# Redesigning a minibinder against a bacterial nuclear transport factor 2 family protein

A glutamate on an accessible β-strand marks this site on a bacterial nuclear transport factor 2 family protein. Its backbone offers hydrogen bonds to a partner strand, while its side chain offers a negative charge. We follow a 91-residue minibinder through replacements chosen by a script, each candidate being made from the best design so far and compared with it. All structures and binding outcomes here are computed, not measured.

Target sequence: MKTLEDRLRVLEDLEEIRKLKARYAAACDNNYDADAIAALFTDDAVWDGGTLGIAEGRAAIRKFFARASEFFPFAMHNVMNPIIEIDGDQATAVWNLLQPATMAKGNQAVWLAATYHDEYARTGDGWRFVRLIVRTHFLTPYDEGWARQPFV

Starting binder: MVIIIPNVLDVDLSLIEKLLKKVEEEGEAKIESIVSDGVSFSVYKDGENLWIVVSFYDEDGDLAAEEFYAAKTVERALEIIKRIEERLRSR

Structure prediction before any mutation:
Amino acid sequence: MKTLEDRLRVLEDLEEIRKLKARYAAACDNNYDADAIAALFTDDAVWDGGTLGIAEGRAAIRKFFARASEFFPFAMHNVMNPIIEIDGDQATAVWNLLQPATMAKGNQAVWLAATYHDEYARTGDGWRFVRLIVRTHFLTPYDEGWARQPFV
Amino acid sequence: MVIIIPNVLDVDLSLIEKLLKKVEEEGEAKIESIVSDGVSFSVYKDGENLWIVVSFYDEDGDLAAEEFYAAKTVERALEIIKRIEERLRSR
């Protein structure tokens, strides 16, 4: 049976998870602030970008993002349309991502579209990422588009 | 000291474990391997972690992607290497 307090806690957890994801996007868009990004993850968390790269462990996540702005000097992470499922102190979510970016290689403007598959845990310091998976649908040159050239 | 393995995928996991213990114990030791054209593999100790790094280079020789794994024990590093090898073999 769900009490009013239980229902309120779920809504508060949903809002905290939305804020956590927004802070991740903001830190990425602040030249991939590696310390800020890493702080959003648990100690043994995984960031799995597939062909974009993989980092396993908070220390690895910090190291991976410390160089990210060298590859992507501009990015704007438009995260949207979350489906969030909370189960006590654990949660999962699926998000859409549509991201204009500049790739340093070739000074290329690109559109990135992806789906995030996130896992979260409530810690003593609040909700944190346990796993963040980026399933990239396309990374297309601005002037080609995904139908003709889904990847650079 | 750099321990060079021509292709880490061709090396028995028991030898990899022995080399990992050497890297952990000596601190200055590093394992390096070229897995295939454009893919390299390294292990080194820095701070409290054994670091496992896989680097992918594109046809122009530019670094295109990196994978970083931090392991606090040889046992954990070996588990990670097993997973990396399985994935690399299926490419």

That glutamate is the target's E56. Binder strand 5 pairs with the target backbone at I54 and E56, and binder side chains lie against the target helix bearing A59, A60, K63 and F64. Salt bridges reach target D43, E56, R67 and K105.

## A70G and I80T

Binder A70, in strand 5, shares a backbone hydrogen bond with target E56, which I80 in helix 2 only grazes. The candidate ranks worse and is dropped.

G70 loses the hydrogen bond and T80 has no lasting contact. Binder R76 also loses its salt bridge to E56, although D46 gains one to target K63. Flexible glycine may loosen the strand pairing, but its effect is not isolated.

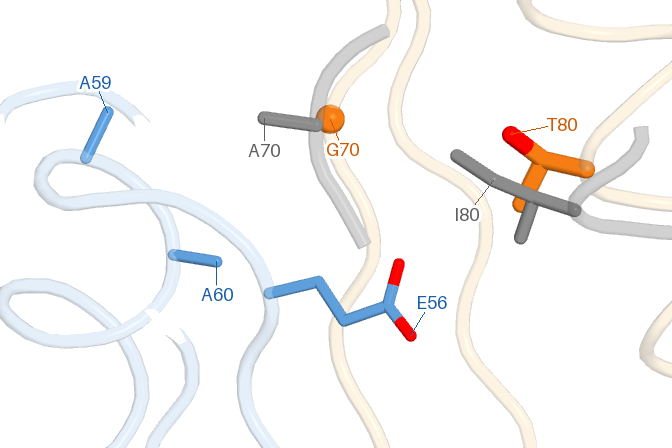
A70G and I80T near target E56, A59 and A60, with old side chains gray, new ones orange and target residues blue. Throughout, dashed lines are the polar contacts of just the one model drawn; the description keeps to bonds found in a majority of the models.

## E67Q

Binder E67, in strand 5, rests against target I54. With glutamine here, the design is expected to be a weaker binder, so glutamate stays.

Q67 still rests against I54. The replacement removes a charge while keeping nearly the same shape, and the contacts do not explain the decline.

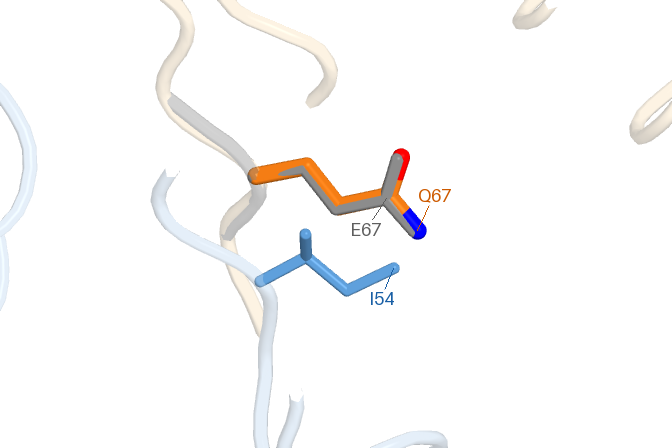
E67Q beside target I54.

## W51F

In binder strand 4, W51 covers target A59, A60 and K63. The modelled interface improves, and this candidate becomes the best design so far.

F51 covers the same residues. In addition, binder A70 settles against A60, and D46 lies along K63 and forms a salt bridge with it. Alanines present a shallow surface, so the smaller ring may let neighboring parts of the binder come closer.

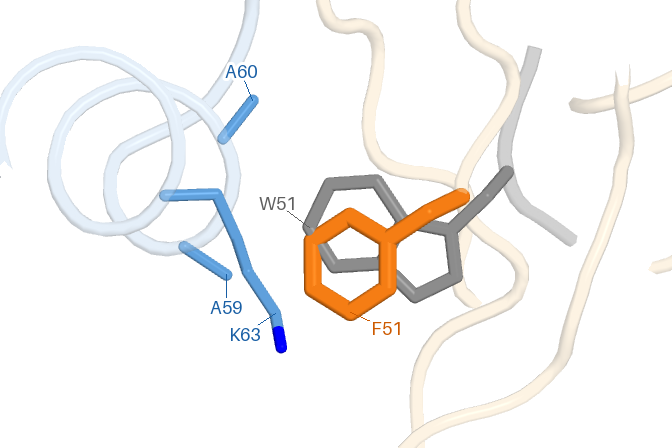
W51F with target A59, A60 and K63.

## N49Y

Binder N49, also in strand 4, just brushes target A59. The candidate ranks about the same and is not kept.

Y49 does lie against A59, but covering more of this small side chain seems to add little.

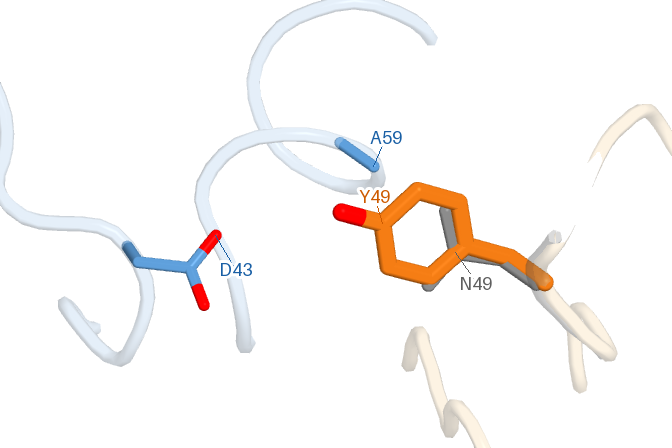
N49Y near target D43 and A59.

## F68H and K72L

Binder F68, in strand 5, pairs through its backbone with target I54 and E56 and sets its ring against A60, K63 and F64. K72, in a loop, forms a salt bridge with target D43. The model finds binding about as likely as before, and neither replacement is retained.

H68 keeps the pairing and the contacts with A60 and F64, but leaves K63. L72 has no stable partner. Neither lost contact appears essential.

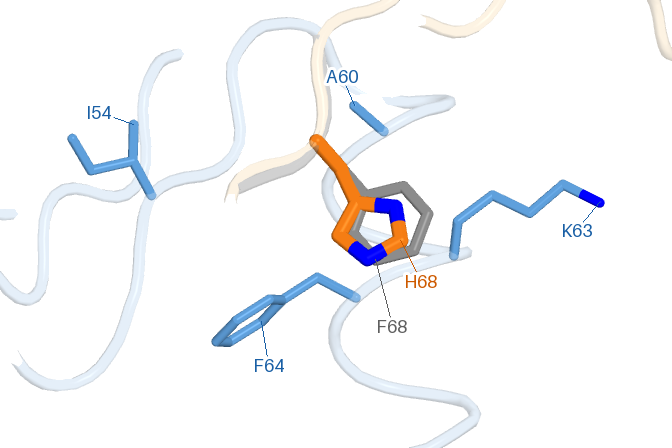
F68H with target I54, A60, K63 and F64.

## A65V and F68Y

Binder A65, in strand 5, lightly touches target T51, while F68 lies on A60, K63 and F64. This candidate is expected to be a stronger binder, and both replacements are carried forward with F51.

V65 brushes target T51, L52 and G53. Y68 preserves all the contacts of phenylalanine, and binder E66 now lies against its salt-bridge partner, target R67. Valine favors β-strands and tyrosine adds a polar tip suited to a partly exposed position. Either could help, and their contributions cannot be separated.

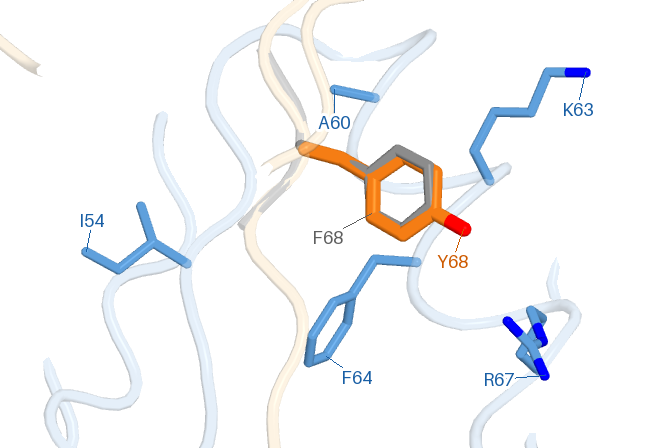
F68Y with target I54, A60, K63, F64 and R67.

## V65T

Binder V65 makes only light contact with target T51, L52 and G53. Threonine leaves the ranking essentially unchanged, so valine remains.

T65 sits against L52. Both residues branch at the β-carbon and suit strands, which may make them interchangeable here.

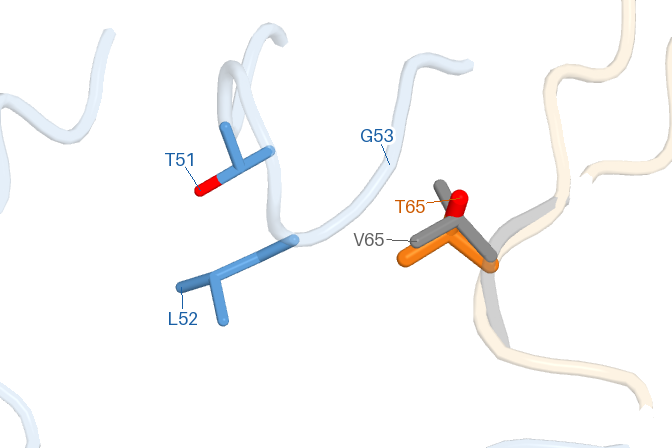
V65T beside target T51, L52 and G53.

## R76Y and I80T

From binder helix 2, R76 forms a salt bridge with target E56, and I80 grazes it. The modelled interface is no better or worse, and the pair is set aside.

Y76 only skims E56, and T80 makes no lasting contact. Binder R83 still bridges to that glutamate, perhaps making R76 dispensable. The tolerance of I80T here also points toward glycine as the trouble in the earlier A70G candidate.

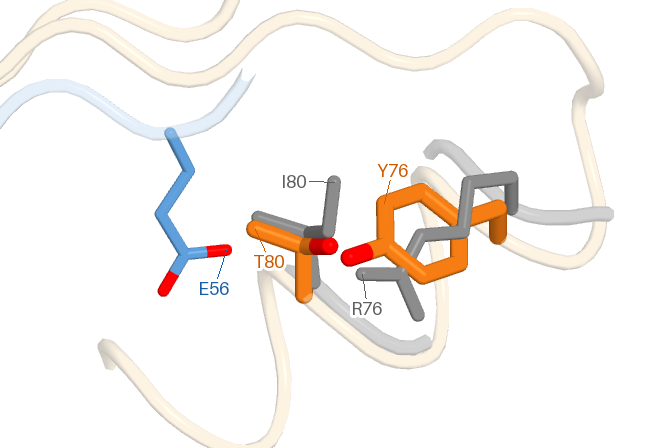
R76Y and I80T around target E56.

## D60Q and Y69L

Binder D60, in a loop, forms a salt bridge with target K105. Y69, in strand 5, spans target I54 and E56. By the model, the candidate is less likely to bind, and it is discarded.

Q60 retains a hydrogen bond to K105, without the charge pairing. L69 reaches E56 but not I54, and binder E66 no longer lies against target R67. Reduced attraction, poorer coverage of the strand, or both could be responsible.

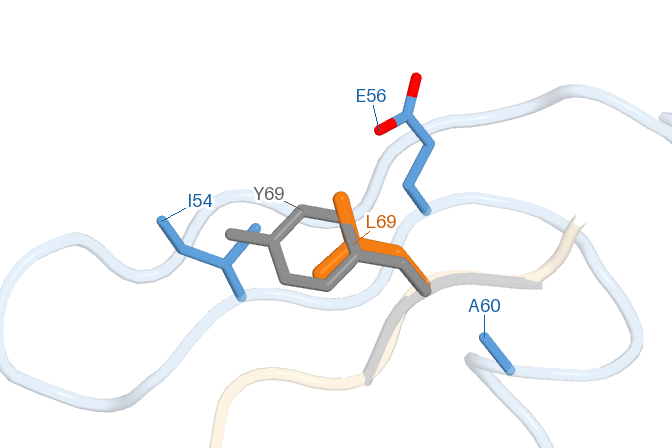
Y69L with target I54, E56 and A60.

## E67D and I80S

Binder E67 leans on target I54, and I80 is at the fringe of E56. The result ranks level with the best design so far, which stays in place.

D67 still touches I54 and hydrogen-bonds to its backbone, while S80 grazes E56. Binder A70 gains contact with target A59. However, binder E66 loses its backbone bond to I54 and its close fit against R67, and F51 leaves A60. The gains and losses may cancel.

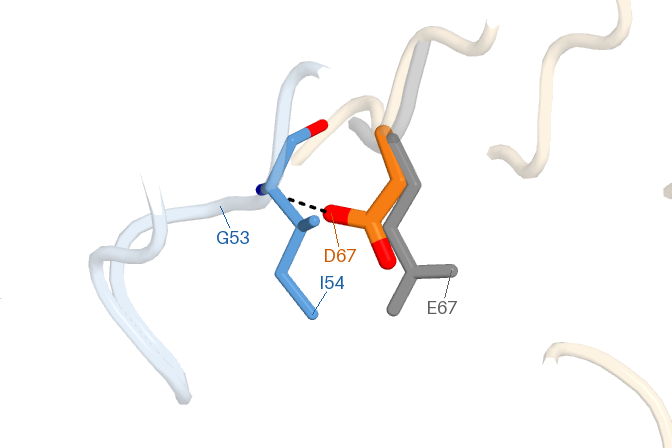
E67D beside target G53 and I54.

## Y68L and Y69E

These adjacent binder tyrosines face different surfaces: Y68 meets target A60, K63 and F64, and Y69 meets I54 and E56. The modelled interface deteriorates sharply, and both tyrosines stay.

L68 keeps the backbone pairing but loses A60. E69 loses I54 and puts a negative charge close to target E56, while binder E66 slips from its close fit against R67. Repulsion is a plausible cause, though the loss of the rings may also count.

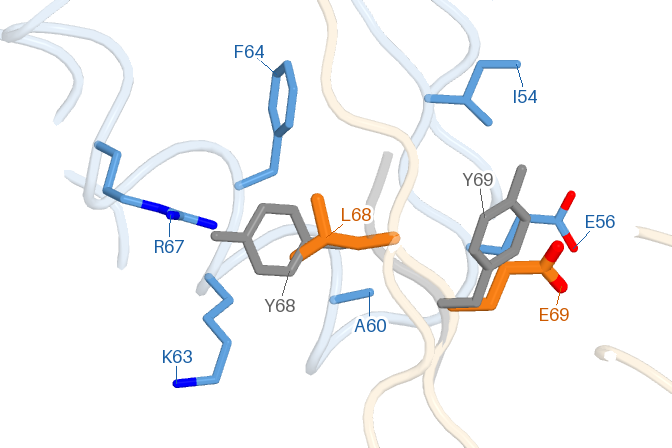
Y68L and Y69E with target I54, E56, A60, K63, F64 and R67.

## E67V and R83N

Binder E67 contacts target I54, and R83 in helix 2 forms a salt bridge with E56. A weaker binder is expected from this pair, which goes no further.

V67 keeps the I54 contact, but N83 has no steady partner. Binder Y68 gains target A55, while Y69 leaves I54 and E66 no longer lies against R67. The missing salt bridge may matter, but so may removing the charge at binder position 67, as E67Q did.

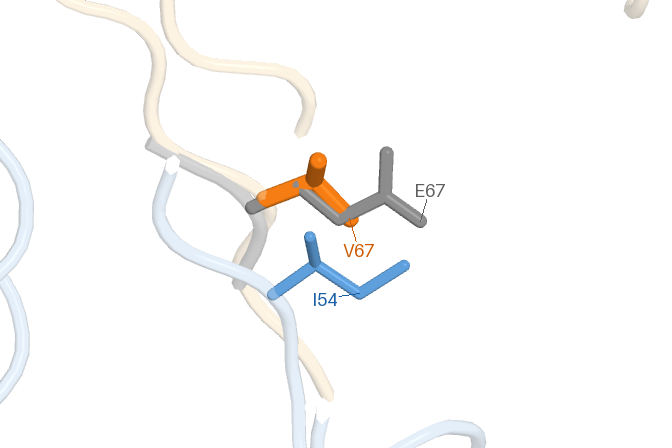
E67V beside target I54.

## F51M

Binder F51 lies over target A59, A60 and K63. With methionine, the predicted chance of binding hardly moves, and phenylalanine is retained.

M51 covers the alanines but not K63, and binder A70 loses contact with A60. A hydrophobic side chain smaller than tryptophan seems sufficient, with or without a ring.

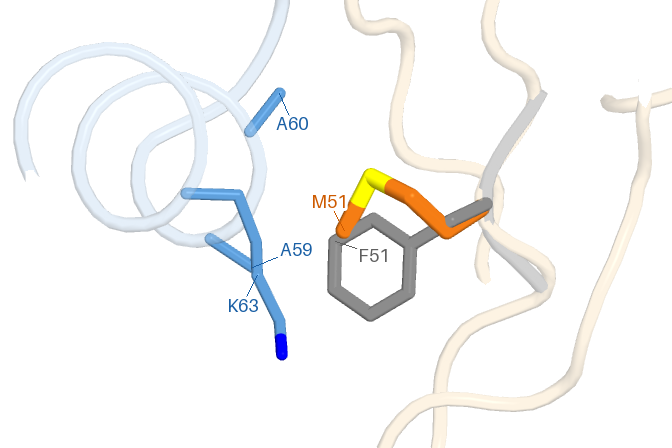
F51M with target A59, A60 and K63.

## Y68V

Binder Y68 pairs with the target strand and rests on A60, K63 and F64. The candidate ranks much the same, so tyrosine stays.

V68 keeps the backbone bonds and touches A60 and F64, as histidine did. A ring is apparently optional here, which casts more suspicion on Y69E in the Y68L and Y69E pair, although leucine is not tested alone.

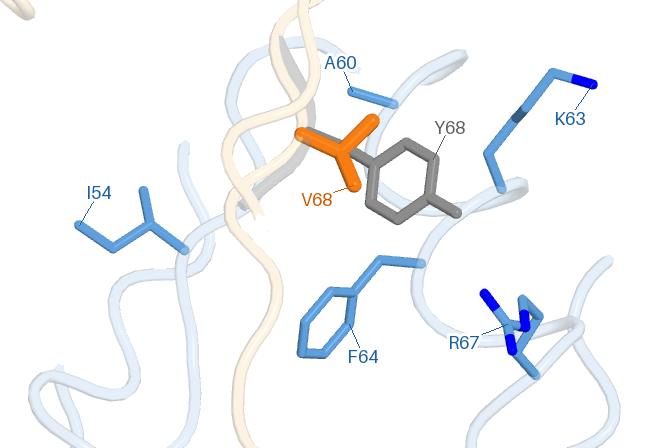
Y68V with target I54, A60, K63, F64 and R67.

## D62W and Y69N

Binder D62, in a loop, forms a salt bridge with target K105, while Y69 covers I54 and E56. The model makes this candidate far less likely to bind, and it is rejected.

W62 finds no stable contact, and N69 merely brushes target E56 and A60. Binder E66 again loses its close fit against R67. Every replacement of Y69 has uncovered I54 and accompanied a decline, suggesting that its broad ring matters, although each came with another change.

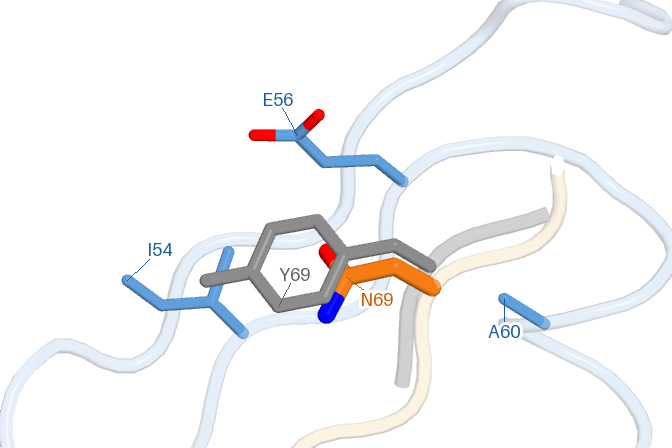
Y69N with target I54, E56 and A60.

## Y44D

Binder Y44, in strand 3, has only glancing contact with target K63. Expected binding strength is about unchanged, and the replacement is not adopted.

D44 makes no lasting contact with the target. Its charge could complement lysine, but it probably sits too far away.

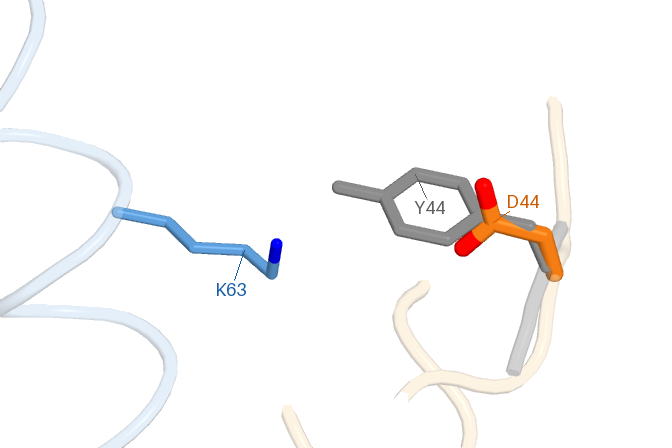
Y44D near target K63.

## D46E and E67Q

Binder D46, in strand 3, lies along target K63 and forms a salt bridge with it. E67 rests on target I54. The modelled interface holds steady, and the best design so far is unchanged.

E46 keeps the salt bridge without the close fit, Q67 stays on I54, and binder F51 loses target A60. E67Q alone ranked worse earlier. D46E or the replacements adopted since may offset it, but the contacts do not show how.

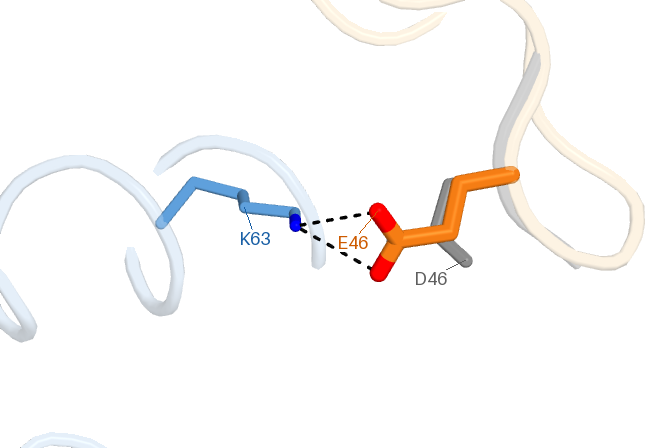
D46E beside target K63.

## K72E

Binder K72 reaches from its loop to form a salt bridge with target D43. Reversing the charge makes little difference to the ranking, and lysine is kept.

E72 sits near the like charge of D43. Together with the K72L candidate, this suggests that the salt bridge contributes little, perhaps because water screens it.

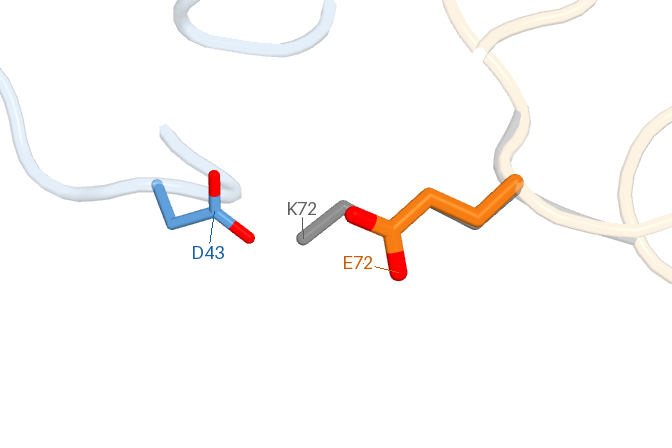
K72E near target D43.

## The final design

The best design overall carries W51F, A65V and F68Y. It ranks better than the starting binder, and its interface is predicted with confidence.

Final binder: MVIIIPNVLDVDLSLIEKLLKKVEEEGEAKIESIVSDGVSFSVYKDGENLFIVVSFYDEDGDLAVEEYYAAKTVERALEIIKRIEERLRSR

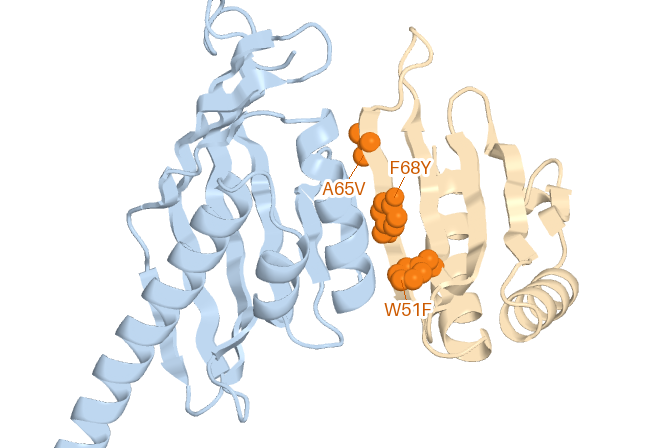
The final complex, with the target pale blue, the binder pale orange and side chains that differ from the start as orange spheres.

## What this target wants from a binder

The predictions favor a strand paired with the target backbone at I54 and E56, through binder positions 66, 68 and 70. Keep tyrosine at binder 69 to cover those same target residues, and be wary of glycine at 70 or an acid at 69.

Against the target helix, the predictions favor a medium hydrophobic side chain at binder 51, with phenylalanine or methionine preferred to tryptophan. Binder 68 should reach target A60 and F64, which tyrosine and valine do about equally well. Valine or threonine suits binder 65.

Among the charges, the cautious choice is to keep binder D60 and D62 near target K105, R83 near E56, and an acid at 67, though much of that evidence comes from paired replacements. Acids at binder 46 and 66 complement target K63 and R67, but their charges are never removed to test them. Binder positions 44, 49, 72, 76 and 80 appear more tolerant, with no predicted gain from the replacements tried there.